Designing a minibinder against RimI

The target is the ribosomal protein S18 acetylase RimI from Halomicrobium zhouii.

Target sequence: MASDLHVREYQKSDAERILSVHEAAFRASGIEFVPEAAVDEELRDVTESYLDSGGTFLVGVVDGEIVATGGYRPRVDEVAEVGHLRVHPDHQRCGHATTLMDAIEGRAMDEGFAALALWTHEALVAAQALYEGRGYEERARTAHPATGDEMIHYRKNF

Starting binder sequence: MARKKKRKKKKSKKEQKIKQYMDDFLEFFITFLEKVEEMHSELEKFVEENPGNPEAIIKFAKKLLKWMKKNIKMLEKMLEKIEKALNQ

A model of the two together, with the target as the first chain:
């Protein structure tokens, strides 16, 4: 039996672990980094980027270690945007992304949002399959200005 | 918190489609503006780091302008989609 993921809210002491999970997941993805792109300024201050705007940021813990992250925040009208949804590569394929998405979707619905939206990289095929399997639909694509890689916009109406 | 108030009444399918297309446009536009701001910072840094290489700076700037043009075209297509939905 795989260890259960314990989902809880972000604490300021989590900042370095969250960055480490993000970096590890990105390195394992095979996506080429521009050096500045490997550092996400929003993850340096989750309070400013998510909490101050009325959003929520969650972490998933296994055996005392943060192995997953994901947040959402109001974006337009009644739509919230999911961001920084990551699972450490050593803990993937254990259902953790599903567990986090269940928590995110449930909380967003309880808070009165009508939809969730997100952007994901074209190379993250497993993530795309996860979103599509959960009822998200592709709405748009745009190329990253530095790399030319496509980012895909997904949305799920509740 | 306050978002758990009364849910809005269900709109017609046409109204729901237009609202969703408008949300799509706004999401894309806001994301585009954020990326433009990032690119401005990247261009300034690139110029500072390449003071003796105008050819590299021009190549970088042309790549950014091409990207902006492509995104503006996408925004135009999204507006056309809204216009068509309004006229159905």
């Amino acid at each position: 039996m795989a260890s259960d993921l314990h989902v809880r809210e972000y604490q300021k002491s989590d900042a370095e672990r969250i960055l480490s999970v993000h970096e590890a997941a990105f390195r394992a993805s095979g996506i080429e980094f521009v050096p500045e792109a490997a550092v996400d300024e929003e993850l340096r201050d989750v309070t400013e980027s998510y909490l101050d705007s009325g959003g929520t940021f969650l972490v998933g813990v296994v055996d005392g270690e943060i192995v997953a992250t994901g947040g959402y925040r109001p974006r337009v009208d009644e739509v919230a945007e999911v961001g920084h949804l990551r699972v450490h590569p050593d803990h993937q394929r254990c259902g953790h992304a599903t567990t986090l998405m269940d928590a995110i979707e449930g909380r967003a619905m309880d808070e009165g949002f009508a939809a969730l939206a997100l952007w994901t990289h074209e190379a993250l095929v497993a993530a795309q399959a996860l979103y599509e399997g959960r009822g998200y639909e592709e709405r748009a694509r745009t190329a990253h200005p530095a790399t030319g890689d496509e980012m895909i916009h997904y949305r799920k109406n509740f | 918190m306050a978002r758990k108030k009364k849910r809005k009444k269900k709109k017609s399918k046409k109204e729901q489609k237009i609202k969703q297309y408008m949300d799509d446009f706004l999401e894309f536009f806001i994301t585009f503006l954020e990326k433009v701001e990032e690119m401005h910072s990247e261009l300034e840094k690139f110029v500072e780091e390449n003071p003796g290489n105008p050819e590299a700076i021009i190549k970088f700037a042309k790549k950014l302008l091409k990207w902006m043009k492509k995104n503006i075209k996408m925004l135009e297509k999204m507006l056309e989609k809204i216009e068509k939905a309004l006229n159905q």

All structures and outcomes described here are computed, and none rests on a binding measurement.

1. The first swap, E34Q, replaces a glutamate in the binder's second helix that forms a salt bridge with target R75. The variant is expected to be a much weaker binder, so the starting design remains the parent. No reliable bound arrangement emerges. Glutamine is similar in size but neutral, which suggests that the charge facing R75 matters.

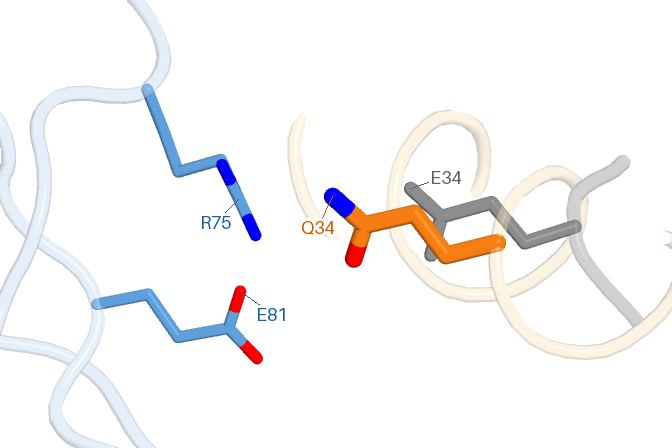
E34Q beside target R75 and E81, with the old side chain gray, the new one orange and target residues blue. The close-ups each come from a single predicted structure, whose polar contacts are dashed; the text goes by what most predictions agree on, which may be fewer bonds.

2. R7H changes a first-helix arginine with no lasting target contact. Predicted binding is essentially unchanged, and the parent stays. Histidine finds no steady partner either, so the position probably contributes little.

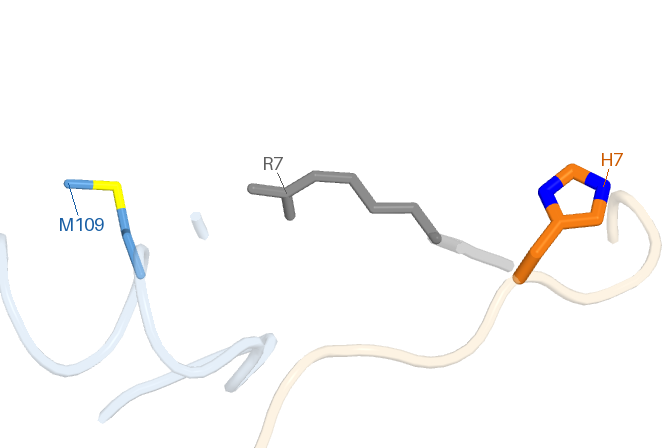
R7H with target M109.

3. V36L lengthens a second-helix side chain that makes no consistent contact with the target. This design is expected to be a stronger binder and becomes the parent. Leucine also stays clear of the target, so contacts do not explain the gain. Its greater helix propensity may help.

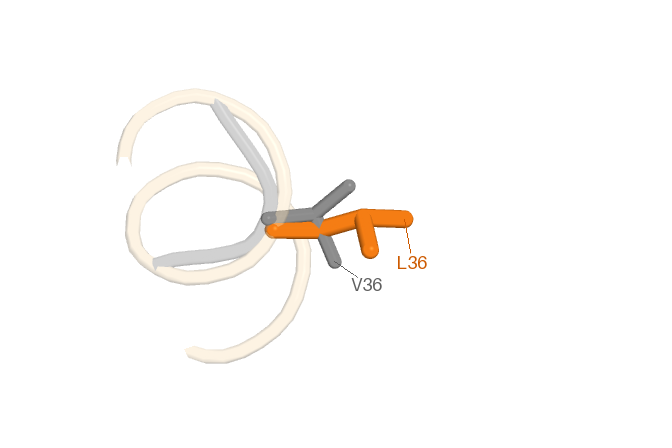
V36L, with no target residue near enough to draw.

4. One position earlier, K35W replaces a lysine resting against target P145. A much stronger binder is expected, and the swap is carried forward. Tryptophan keeps P145 and adds target W119, T142, H144 and M151. Its broad ring probably buries a largely nonpolar patch that the slender, charged lysine cannot cover. Elsewhere, binder E27 gains a salt bridge to target R155 and binder I30 reaches target V76, while binder D23 and K63 lose contacts.

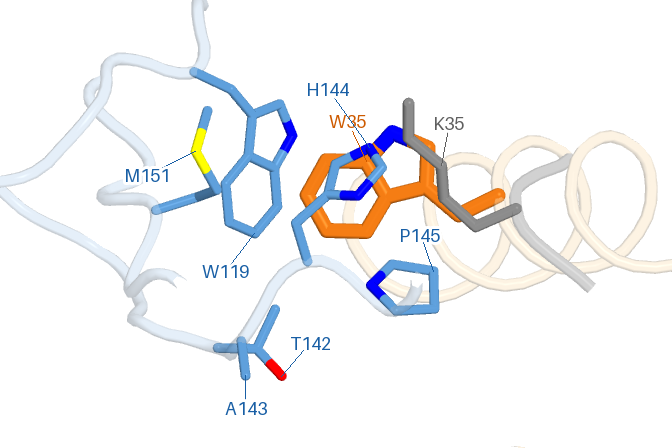
K35W among target W119, T142, A143, H144, P145 and M151.

5. K4R exchanges one basic residue for another at a first-helix position without a steady target partner. The variant is expected to bind about as well as the parent, which is retained. Arginine makes no lasting contact either, consistent with a minor role for this position.

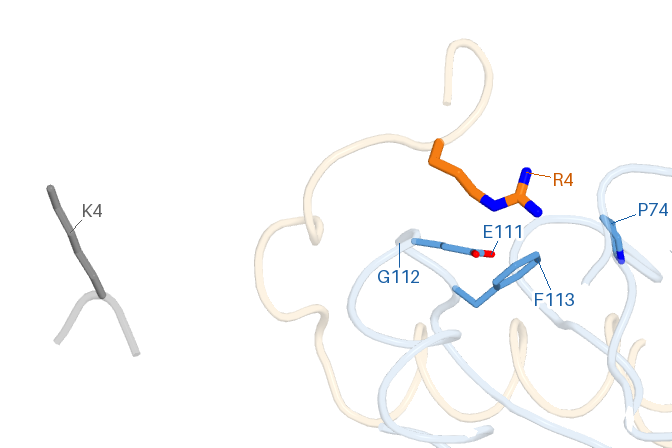
K4R near target P74, E111, G112 and F113, with the old binder overlaid on the new pose.

6. L26F/E27D/M39P alters three second-helix residues. L26 touches target V76, E27 engages target V76, H153 and R155, and M39 lies against target P145 and A146. The result is expected to be a far weaker binder and is set aside. F26 only grazes V76, and P39 loses A146. The shorter D27 keeps H153 but leaves V76 and pairs with R75 instead of R155. Proline may also distort the helix, though the three effects cannot be separated.

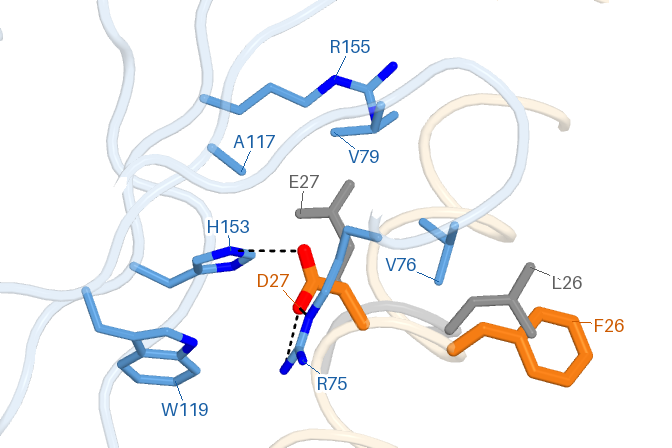
E27D and L26F with target R75, V76, W119, H153 and R155.

7. In L26M/F28N/E42F, the old leucine contacts target V76, the phenylalanine sits on target W119, A140 and T142, and the glutamate lies near the like charge of target E36. Predicted binding falls sharply, and the parent stands. M26 preserves the V76 contact and F42 settles against E36, but N28 retains only W119. Putting a small polar group in place of an interface aromatic is the likeliest cost.

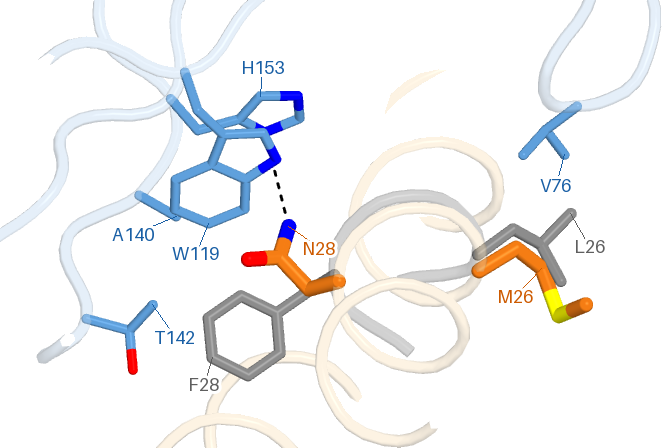
F28N and L26M with target V76, W119, A140, T142 and H153.

8. The next step is D23E/D24Y/E42Y. Binder D23 and E42 lie near target acids D77 and E36, respectively, while D24 forms salt bridges with target R139 and R155. This combination is expected to be a much weaker binder and is dropped. E23 gains a bridge to R155 but stays near D77, and Y42 has no steady contact. Y24 touches both arginines and hydrogen-bonds to R139, yet cannot balance their charge, a plausible source of the decline.

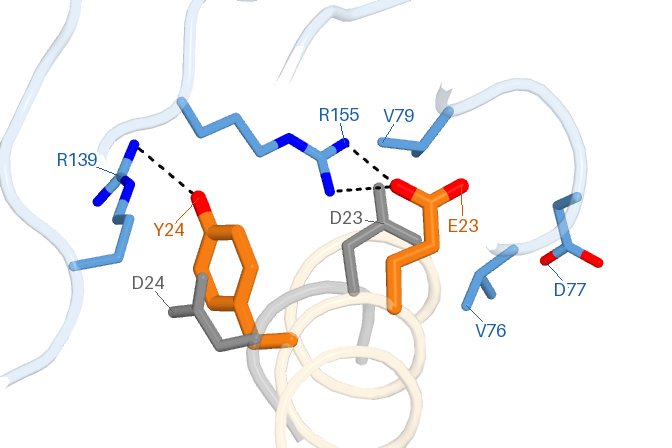
D23E and D24Y with target V76, D77, V79, R139 and R155.

9. Q20R/D24Y/E34T changes Q20, which touches target R139 and makes a backbone hydrogen bond with target R155, along with the acids paired with target R139 and R155 (D24) and R75 (E34). A far weaker binder is expected, leaving the parent in place. R20 and T34 have no lasting contacts, and Y24 again meets the arginines without salt bridges. Removing two negative charges and adding a positive one probably suits this basic surface poorly.

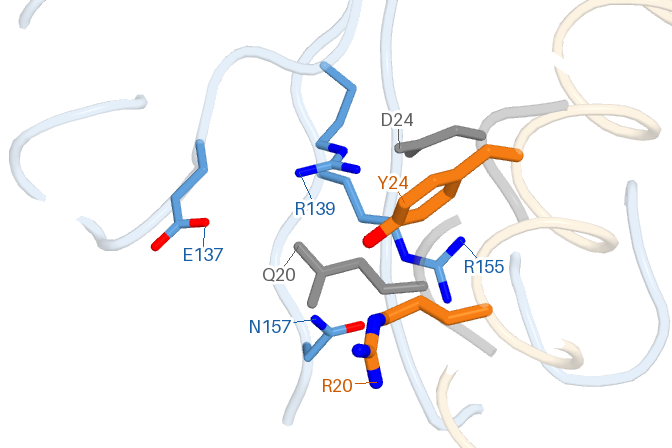
D24Y and Q20R with target E137, R139, R155 and N157.

10. F28I/E34I/E38D replaces the ring on target W119, A140 and T142, the acid paired with target R75, and a glutamate that brushes target H144. The design is expected to be a weaker binder and is not kept. I28 holds W119 and A140 but loses T142, I34 touches R75 without a salt bridge, and D38 has no steady partner. Retained nonpolar contact may explain why the loss is milder than in other steps altering positions 28 or 34.

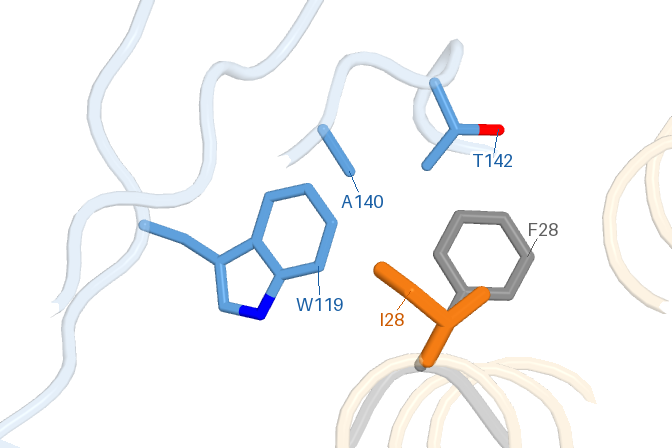
F28I with target W119, A140 and T142.

11. In T31W/E38N/M78I, the original threonine hydrogen-bonds to target R75 and W119. E38 lightly touches target H144, and M78, in the third helix, lightly touches target A140. Expected binding is much weaker, so the parent is unchanged. N38 just reaches target A38, and I78 makes no stable contact. W31 loses the hydrogen bonds and covers target W119, T142 and M151, exactly the residues that binder W35 gives up. The two tryptophans appear to compete for one patch.

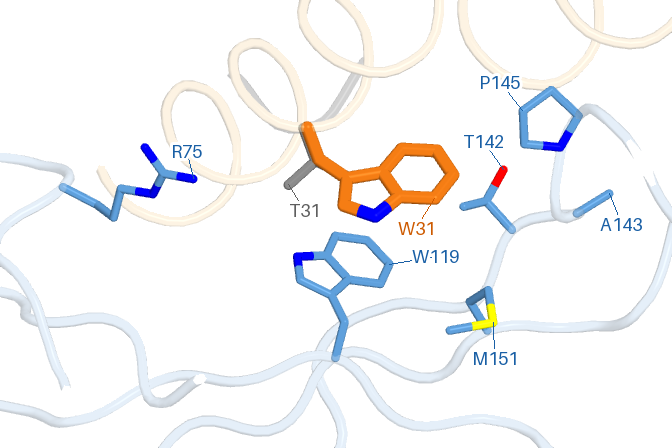
T31W with target R75, W119, T142, P145 and M151.

12. D24P replaces only the aspartate bridging target R139 and R155. The variant is expected to be a far weaker binder and is discarded. Its placement on the target is uncertain. Proline removes the charge and also the backbone NH that a helix needs, so either change could be responsible.

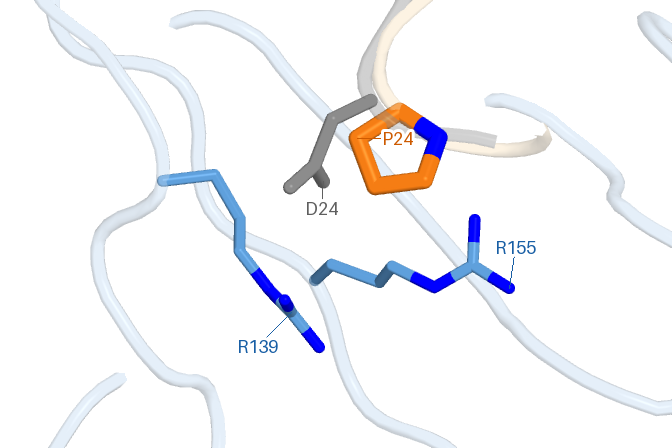
D24P with target R139 and R155.

13. K19A/Q20D/D23E acts near the start of the second helix. K19 forms a salt bridge with target D77, D23 lies near that same acid, and Q20 contacts target R139 and R155. Little change in binding is predicted, and the parent is kept. A19 loses the bridge, while E23 touches D77 and target V79 with its like charge still close. D20 keeps the backbone hydrogen bond with R155 and adds a hydrogen bond to target N157. Gains and losses may cancel.

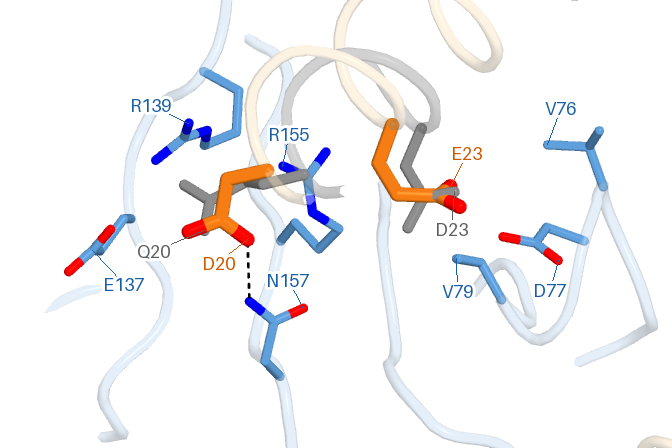
D23E and Q20D with target D77, V79, R139, R155 and N157.

14. Q20D/I30L/E38D changes the glutamine at target R139 and R155, an isoleucine against target R75 and V76, and the glutamate skimming target H144. This variant is expected to be a stronger binder and becomes the parent. D20 forms a salt bridge and a backbone hydrogen bond with R155, and hydrogen-bonds to target N157. L30 keeps only R75, and D38 has no regular contact. The added charge pair is a plausible cause, but no variant isolates it, and D20 brought no net gain in step 13.

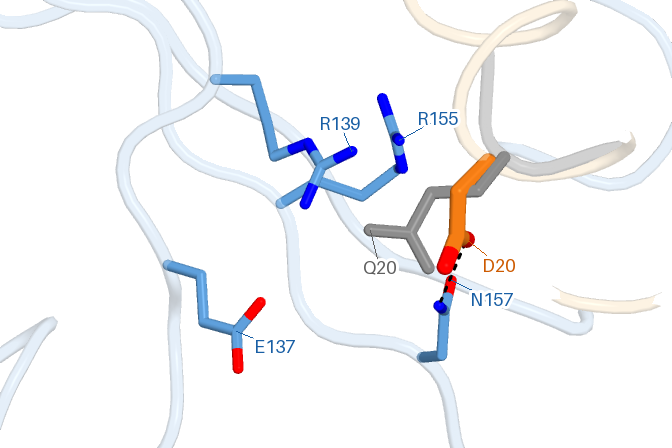
Q20D with target E137, R139, R155 and N157.

15. D24N/L26F/W35L replaces the acid between target R139 and R155, the leucine on target V76, and the tryptophan spanning the patch from target W119 to P145. A much weaker binder is expected, and the swaps are not adopted. N24 and F26 make only glancing contacts, and L35 keeps just target P145 and M151. Binder D20 gains a bridge to R139 but loses its hydrogen bonds with R155 and N157. Lost charge pairing and reduced burial probably both contribute.

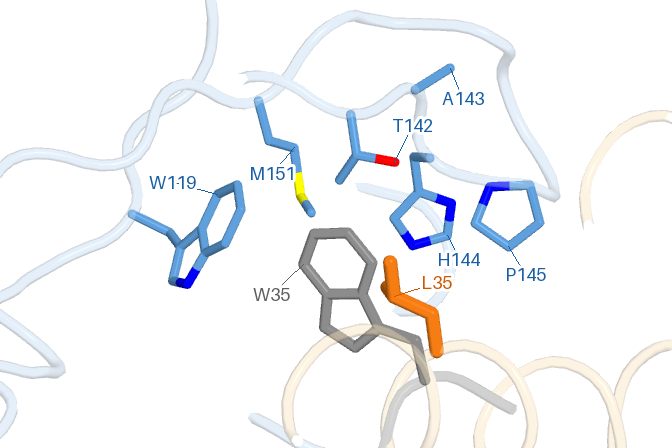
W35L with target W119, T142, A143, H144, P145 and M151.

The best design comes from step 14 and carries Q20D/I30L/K35W/V36L/E38D. Its interface is modelled with confidence, and it is expected to be a much stronger binder than the starting design.

Final binder sequence: MARKKKRKKKKSKKEQKIKDYMDDFLEFFLTFLEWLEDMHSELEKFVEENPGNPEAIIKFAKKLLKWMKKNIKMLEKMLEKIEKALNQ

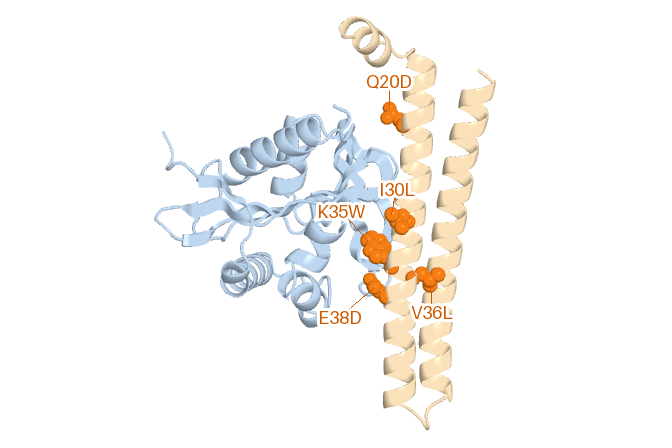
The final complex, with the target pale blue, the binder pale orange and side chains that differ from the start shown as orange spheres.

Against this target, the predictions favor a helix that combines acids with large aromatics. Binder E34 pairs with target R75, while D24, joined by E27 and D20, meets the basic surface formed by target R139 and R155. Binder W35 covers target W119, T142, H144, P145 and M151, and F28 covers W119, A140 and T142. Between them, position 31 appears to need a small hydrogen-bonding side chain such as threonine. Binder L26, L30 and M39 add nonpolar contacts, and W67 and N71 add hydrogen bonds from the third helix. Leucine is favored over valine at 36, despite having no steady target contact.

The predictions argue against removing the charge at 24 or 34, shrinking the aromatics at 28 or 35, crowding W35 from position 31, and placing proline in the interface helix. Single swaps support the preferences at 24, 34, 35 and 36, whereas the rest are inferred from combined swaps or modelled contacts.